# Side-chain changes in a minibinder against a DUF4287 domain-containing protein

Target, a DUF4287 domain-containing protein: MAIKSSNLAAIAKATGIEWDQWCSKLRAGGADKLTHKQIAELAFTHIPPAVDNPGWWAQSVAVAYEQQISRRLPGQAQDGTFQGSVSSTIDADLDTALERWVVCVQGRNEFNGHKLSEPARTSGSERWRYWRADFSDGTKAQVDIGLKGEKSSVAINITKAETPEQVSEWKSFWRQILAEFKG

Starting binder, 67 residues: SRLERVIERMQIHYQESKDEWARLVYRDNIRQAKKRVANGEDEDDIFDDVRELVNAEFPDEADDIMN

Modelled complex:
Amino acid sequence: MAIKSSNLAAIAKATGIEWDQWCSKLRAGGADKLTHKQIAELAFTHIPPAVDNPGWWAQSVAVAYEQQISRRLPGQAQDGTFQGSVSSTIDADLDTALERWVVCVQGRNEFNGHKLSEPARTSGSERWRYWRADFSDGTKAQVDIGLKGEKSSVAINITKAETPEQVSEWKSFWRQILAEFKG
Amino acid sequence: SRLERVIERMQIHYQESKDEWARLVYRDNIRQAKKRVANGEDEDDIFDDVRELVNAEFPDEADDIMN
């Protein structure tokens, strides 16, 4: 599916304008030949004045329209690759969370059927801990560990995937690893 | 959380940008993300929606904002 159906419903509810009417307004304004920014600005002119955060909804309309006319795929970055993420919360501080993550993954030479292109790397700052991996299929993972109250958030960011299906496969794999990580 | 970091990055870009359209979009992204958090929505869903919009509207800044 080229458009998330929940996004279309959210747009209609927030703007009071049904999706088929959005399409008519944008088509009439020549949107098929406009850049993303021009479509968003055009949409903005049609958003009723009482709508909260109209810049958010103008962008949402523009993205959904581009996806409908097949100019944009969900999750696609500027370079044409695809991204996704999964996350969980663990009852541990930053250093303990990173140590447990490393222990959880250090024995693996294969992730989702792909080998590491080089040894995984860790780093950190005062508020963050990171784990980074590059895989043989060209995809990358960056695990961001940050404080969430008295616990830590562990988020796995998937980048450089060639297809949305690869992102879905990686998300399923990382959800399984997160379940093992939490014990 | 990573959504909190994204909000912080967008606030910086909002403060530094001289482009009025960009400023309006950053402002409303921040407001809407915070509103959805306050409403109890799943932060992963909010993050994914923000990433989609940032990739489309701010492609040159997207890596700095989202990662």

The site spans a helical face of the target, including H36, F44, W56, Q59 and V63, and strands bearing S85, W128, D144 and N157. All structures and binding outcomes here are computed, not measured. Each step is compared with the baseline, the best design so far, initially the starting binder.

## 1. A56R

Binder A56, in helix 3, rests against target H36. Evaluating A56R suggests much poorer binding, so the baseline stands. The arginine leaves H36, hydrogen-bonds to target Q59 and packs against V63 and R72, while two helix 1 salt bridges disappear. A long cation beside R72 may be both crowded and repelled.

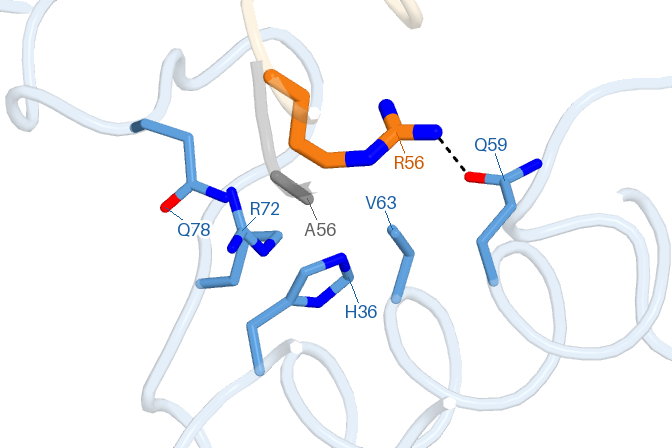
A56R with target H36, Q59, V63 and R72, showing the old side chain in gray, the new in orange and target residues in blue. In every panel, a dashed line is a polar contact in that particular model; only those that persist from model to model count as bonds in the text.

## 2. S1M/L53F/E57L

Binder S1 forms a backbone hydrogen bond with target L147. In helix 3, L53 contacts target W56, Q59 and V63, and E57 hydrogen-bonds to target H36. The predicted consequence is weakened binding, and the changes are dropped. M1 keeps the backbone bond and F53 adds target S60, but L57 cannot hydrogen-bond to H36, a possible cause.

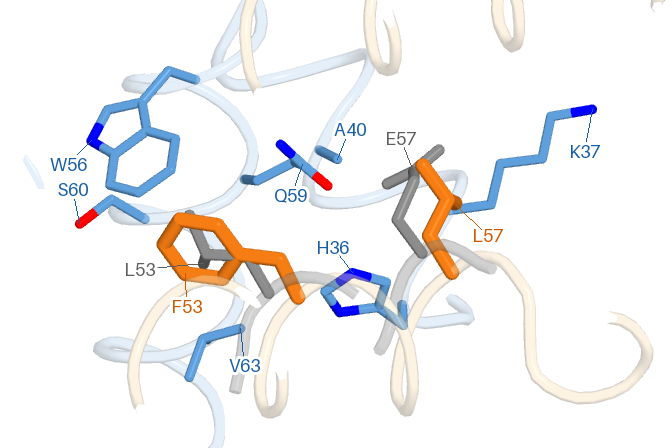
L53F and E57L with target H36, K37, W56, Q59, S60 and V63.

## 3. D28E/E52N/E57R

Binder D28, in helix 2, hydrogen-bonds to the target G55 backbone. E52, in helix 3, bonds to target Q67 and G75 and packs against V63 and P74; E57 bonds to target H36. The combination is modelled as strongly unfavorable and is discarded. E28 gains a bond to the target W56 backbone, but N52 retains only G75, and R57 loses its bond and brings positive charge near target K37. Either of the latter two could contribute.

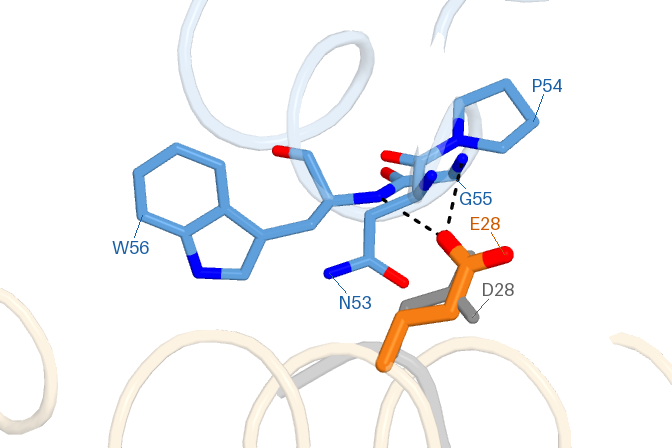
D28E with target N53, P54, G55 and W56.

## 4. R5H/L53V/E57W

Binder R5, in helix 1, lies against target W128, hydrogen-bonds to Y130 and pairs with D144. Binder L53 and E57 meet the helical face. Modelling suggests far poorer binding, and the baseline stays. No reliable placement emerges, so contacts cannot explain the result, though disturbing both parts of the site may be too much.

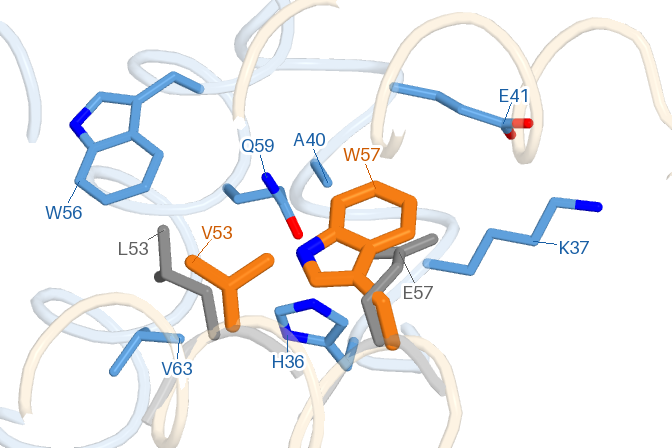
E57W and L53V laid onto the baseline pose, with target H36, K37, W56, Q59 and V63.

## 5. N29L/R36L/L53A

In helix 2, binder N29 contacts target W56 and hydrogen-bonds to Q59, while R36 only grazes W56. Binder L53 touches both and V63. The expected consequence is preserved binding, leaving the baseline in place. L29 and L36 both pack against W56, and A53 keeps only Q59. Nonpolar gains may offset the losses.

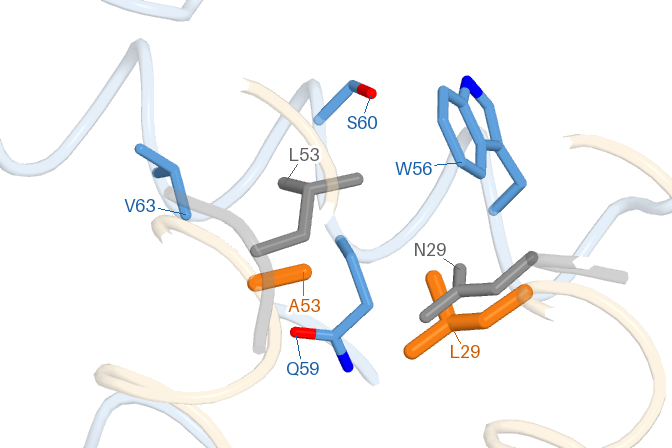
L53A and N29L with target W56, Q59, S60 and V63.

## 6. R2I/L24Y/F47S

Binder R2, in helix 1, hydrogen-bonds to target S85 and N157, which binder F47 merely brushes. L24, in helix 2, meets target F44. The set is predicted to be highly unfavorable and is not kept. The binder shifts: I2 lies along target D144, I145 and S153 to A155, Y24 stays on F44, and S47 has no stable partner. Losing the arginine's bonds may loosen the register on the strands.

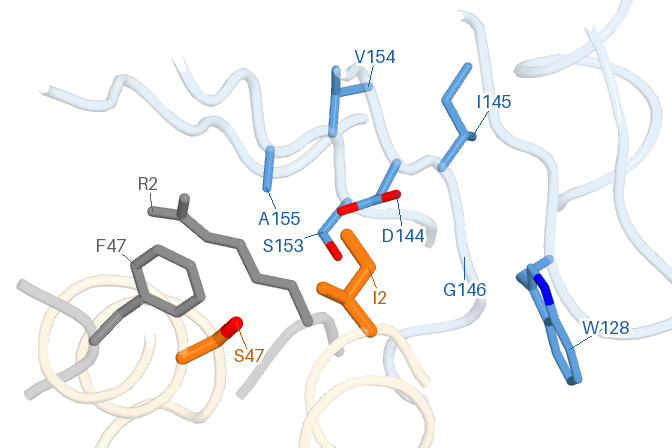
R2I and F47S with target D144, I145, S153, V154 and A155.

## 7. L24Y/E52H/N67D

Binder L24 contacts target F44, E52 bonds to target Q67 and G75, and the backbone of terminal N67 bonds to target Q142. The computation suggests poorer binding, so the baseline holds. Y24 adds target G55, but H52 and D67 make only marginal contact. Histidine plausibly fails to replace the glutamate's hydrogen bonds, though no change is isolated.

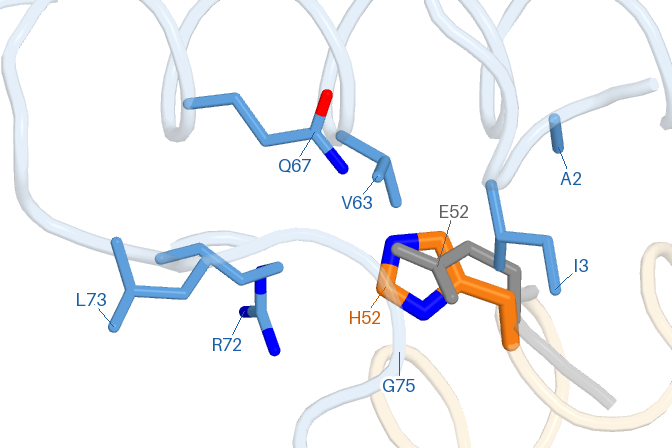
E52H with target V63, Q67, R72 and G75.

## 8. L53F

Binder L53 sits against target W56, Q59 and V63. The predicted consequence is essentially unchanged binding, and leucine stays. Phenylalanine keeps all three and adds S60, so a ring appears to fit. The decline in step 2 therefore probably involves S1M or E57L.

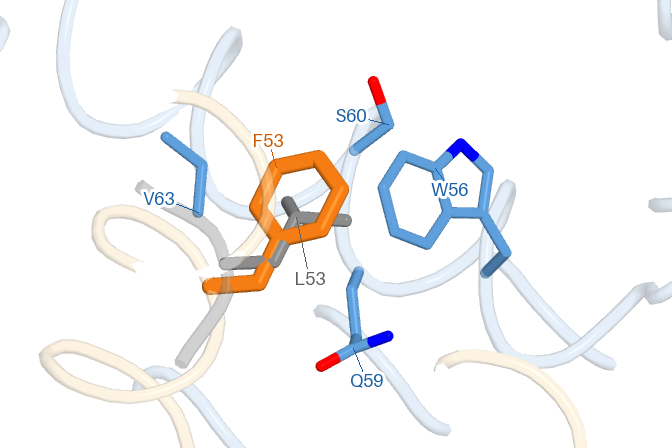
L53F with target W56, Q59, S60 and V63.

## 9. L53K

The same leucine, over target W56, Q59 and V63, becomes a charged residue. L53K has no clear predicted effect and is not adopted. Lysine gives up V63 but packs against W56, Q59 and S60 and hydrogen-bonds to S60. Its aliphatic stem probably stands in for leucine.

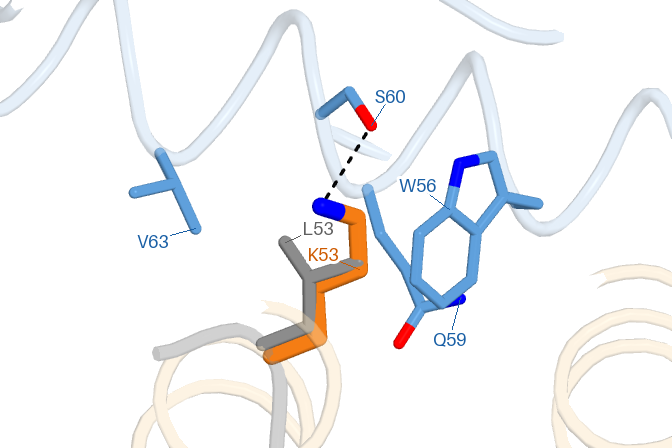
L53K with target W56, Q59, S60 and V63.

## 10. K35R

Binder K35, in helix 2, forms a salt bridge with target D52. Modelling K35R suggests unchanged binding, so lysine remains. Arginine keeps the bridge and adds some packing, consistent with either cation serving here.

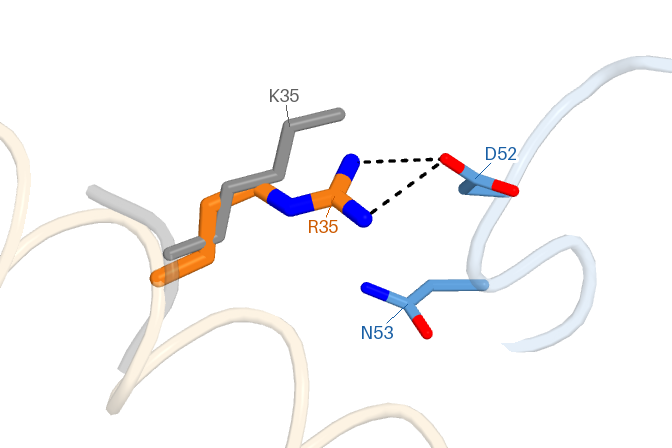
K35R with target D52 and N53.

## 11. Q32H

Binder Q32, in helix 2, hydrogen-bonds to target N53 and touches W56. The computed consequence is preserved binding, with no new baseline. Histidine bonds to target W56 instead and packs against it and W57, apparently an even trade.

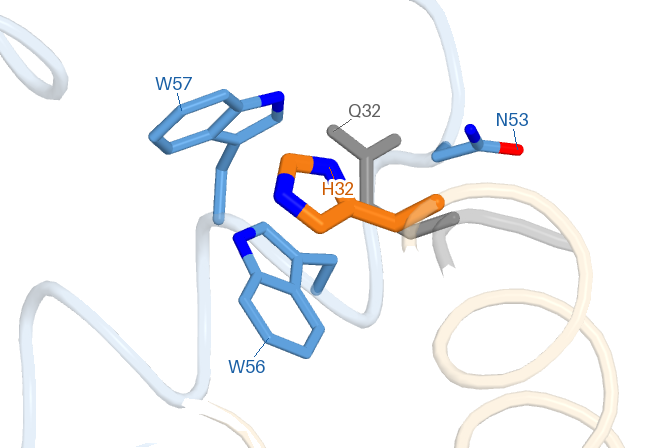
Q32H with target N53, W56 and W57.

## 12. D28L/N55Y/E57Y

Binder D28, N55 and E57 hydrogen-bond to target G55, Q83 and H36, respectively. The replacements are predicted to be very unfavorable and are set aside. The complex cannot be modelled with confidence, leaving the cause open. Exchanging three polar groups for bulkier, more hydrophobic ones may disrupt the fit.

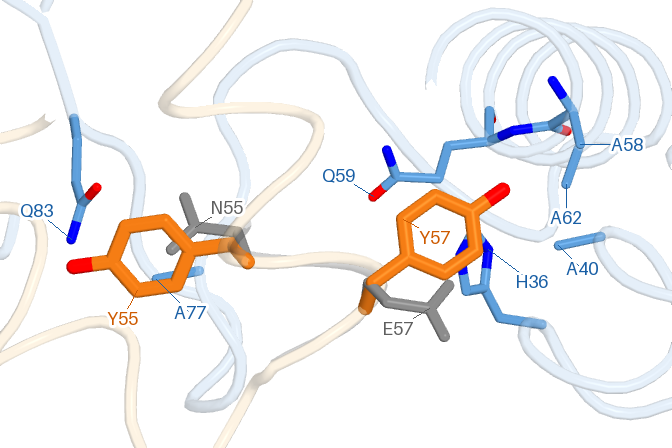
E57Y and N55Y laid onto the baseline pose, with target H36, A40, Q59, A77 and Q83.

## 13. R31V

Binder R31, in helix 2, leans on target N53. Evaluating R31V suggests similar binding, and the baseline is retained. Valine still touches N53, so this contact seems not to need length or charge.

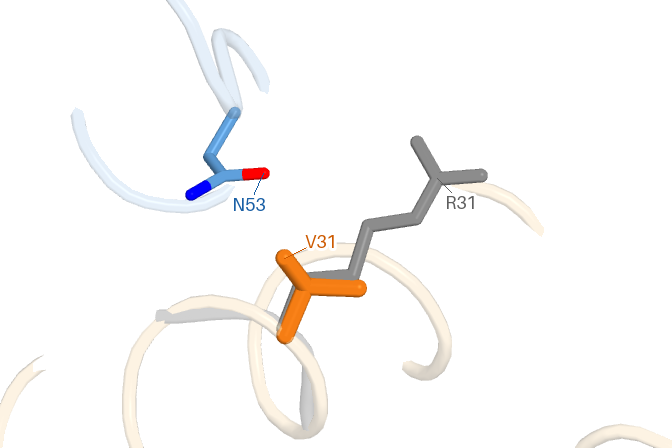
R31V with target N53.

## 14. N67Q

Binder N67 reaches target Q142 through its backbone. The expected consequence is much the same binding, and asparagine stays. The glutamine has no persistent contact, implying that the terminal bond contributes little.

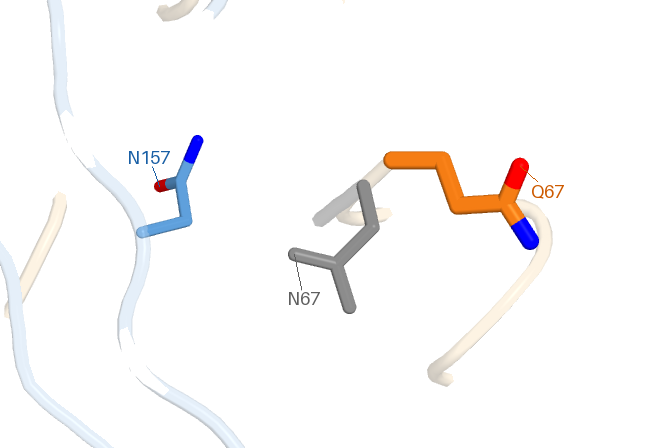
N67Q with target N157.

## 15. W21Y/Q32Y/E57K

Binder W21, in helix 2, covers target K37, A40, E41 and F44. Binder Q32 and E57 bond to target N53 and H36. The trio is modelled as sharply unfavorable and is dropped. Y21 retains only F44, Y32 packs without hydrogen bonding, and K57 touches only target Q59. Binder D19 also loses its salt bridge to target K37. The smaller ring and reversed charge are both plausible causes.

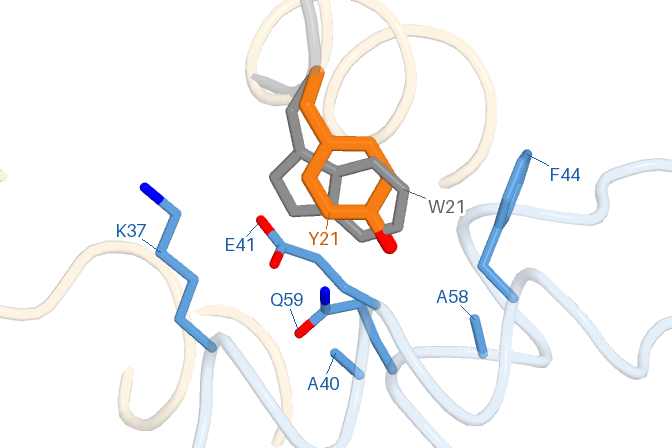
W21Y with target K37, A40, E41 and F44.

## 16. E8A/V37A/N55A

Binder E8, in helix 1, pairs with target R127; V37, in helix 2, has no stable target contact; and N55, in helix 3, bonds to target Q83. Modelling suggests better binding, and all three changes enter the baseline. The alanines scarcely meet the target, but binder D48 and R51 gain hydrogen bonds to target S85 and N157. Those bonds also appear in step 9 without benefit, so contacts do not explain the gain. Alanine's helix preference may help, although no single change can be credited.

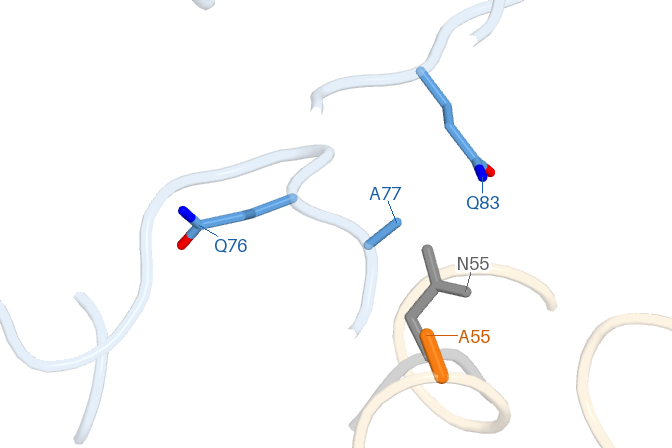
N55A with target Q76, A77 and Q83.

## 17. N29F

Binder N29 touches target W56 and hydrogen-bonds to Q59. The predicted consequence is strengthened binding, and N29F joins the baseline. Phenylalanine packs against both, while binder R36 settles against W56 and binder E57 gains a bond to Q59. The ring probably covers this surface more fully than asparagine or the leucine of step 5, which reaches only W56.

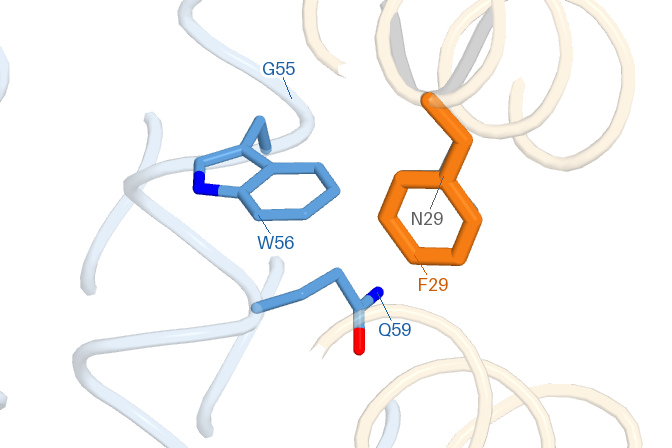
N29F with target G55, W56 and Q59.

## 18. R5V/Q32S/A56Q

Binder R5 engages target W128, Y130 and D144, Q32 bonds to target N53, and A56 abuts target H36. The set is predicted to be strongly unfavorable, and the baseline stands. V5 keeps only W128, and S32 only target W56. Q56 extends to target V63 and R72, while binder E57 loses its bond to H36. Lost polar contacts and crowding at binder position 56 may both count.

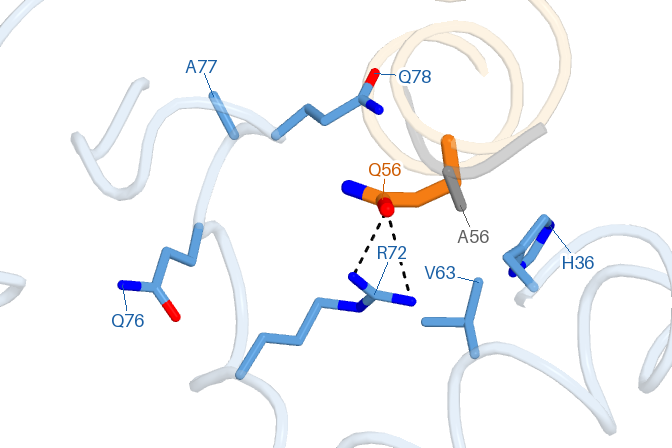
A56Q with target H36, V63, R72 and Q78.

## What the predictions favor

The best design carries E8A/N29F/V37A/N55A. It has a confidently modelled interface and is predicted to bind far better than the starting binder.

Final binder: SRLERVIARMQIHYQESKDEWARLVYRDFIRQAKKRAANGEDEDDIFDDVRELVAAEFPDEADDIMN

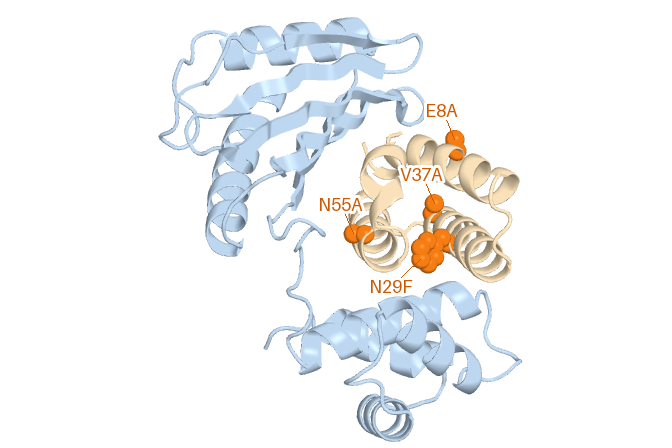
The final complex, with the target pale blue, the binder pale orange and side chains that differ from the start as orange spheres.

The predictions favor an aromatic ring at binder position 29, against target W56 and Q59, and a small residue at binder position 56, beside target H36. Single changes support both. Alanines at binder positions 8, 37 and 55 are favored as a group.

Evidence from combined changes, which is less certain, favors keeping binder R2 and R5 for polar contacts with the strands, W21 for broad packing around target F44, and D28, E52 and E57 as hydrogen-bond acceptors for target G55, Q67 and H36. Binder positions 31, 32, 35, 53 and 67 tolerate the single changes tried, without predicted gain.

The changes to avoid are a long side chain at binder position 56 and, more tentatively, loss of the helix 1 arginines or replacement of binder E57 with a basic or hydrophobic residue.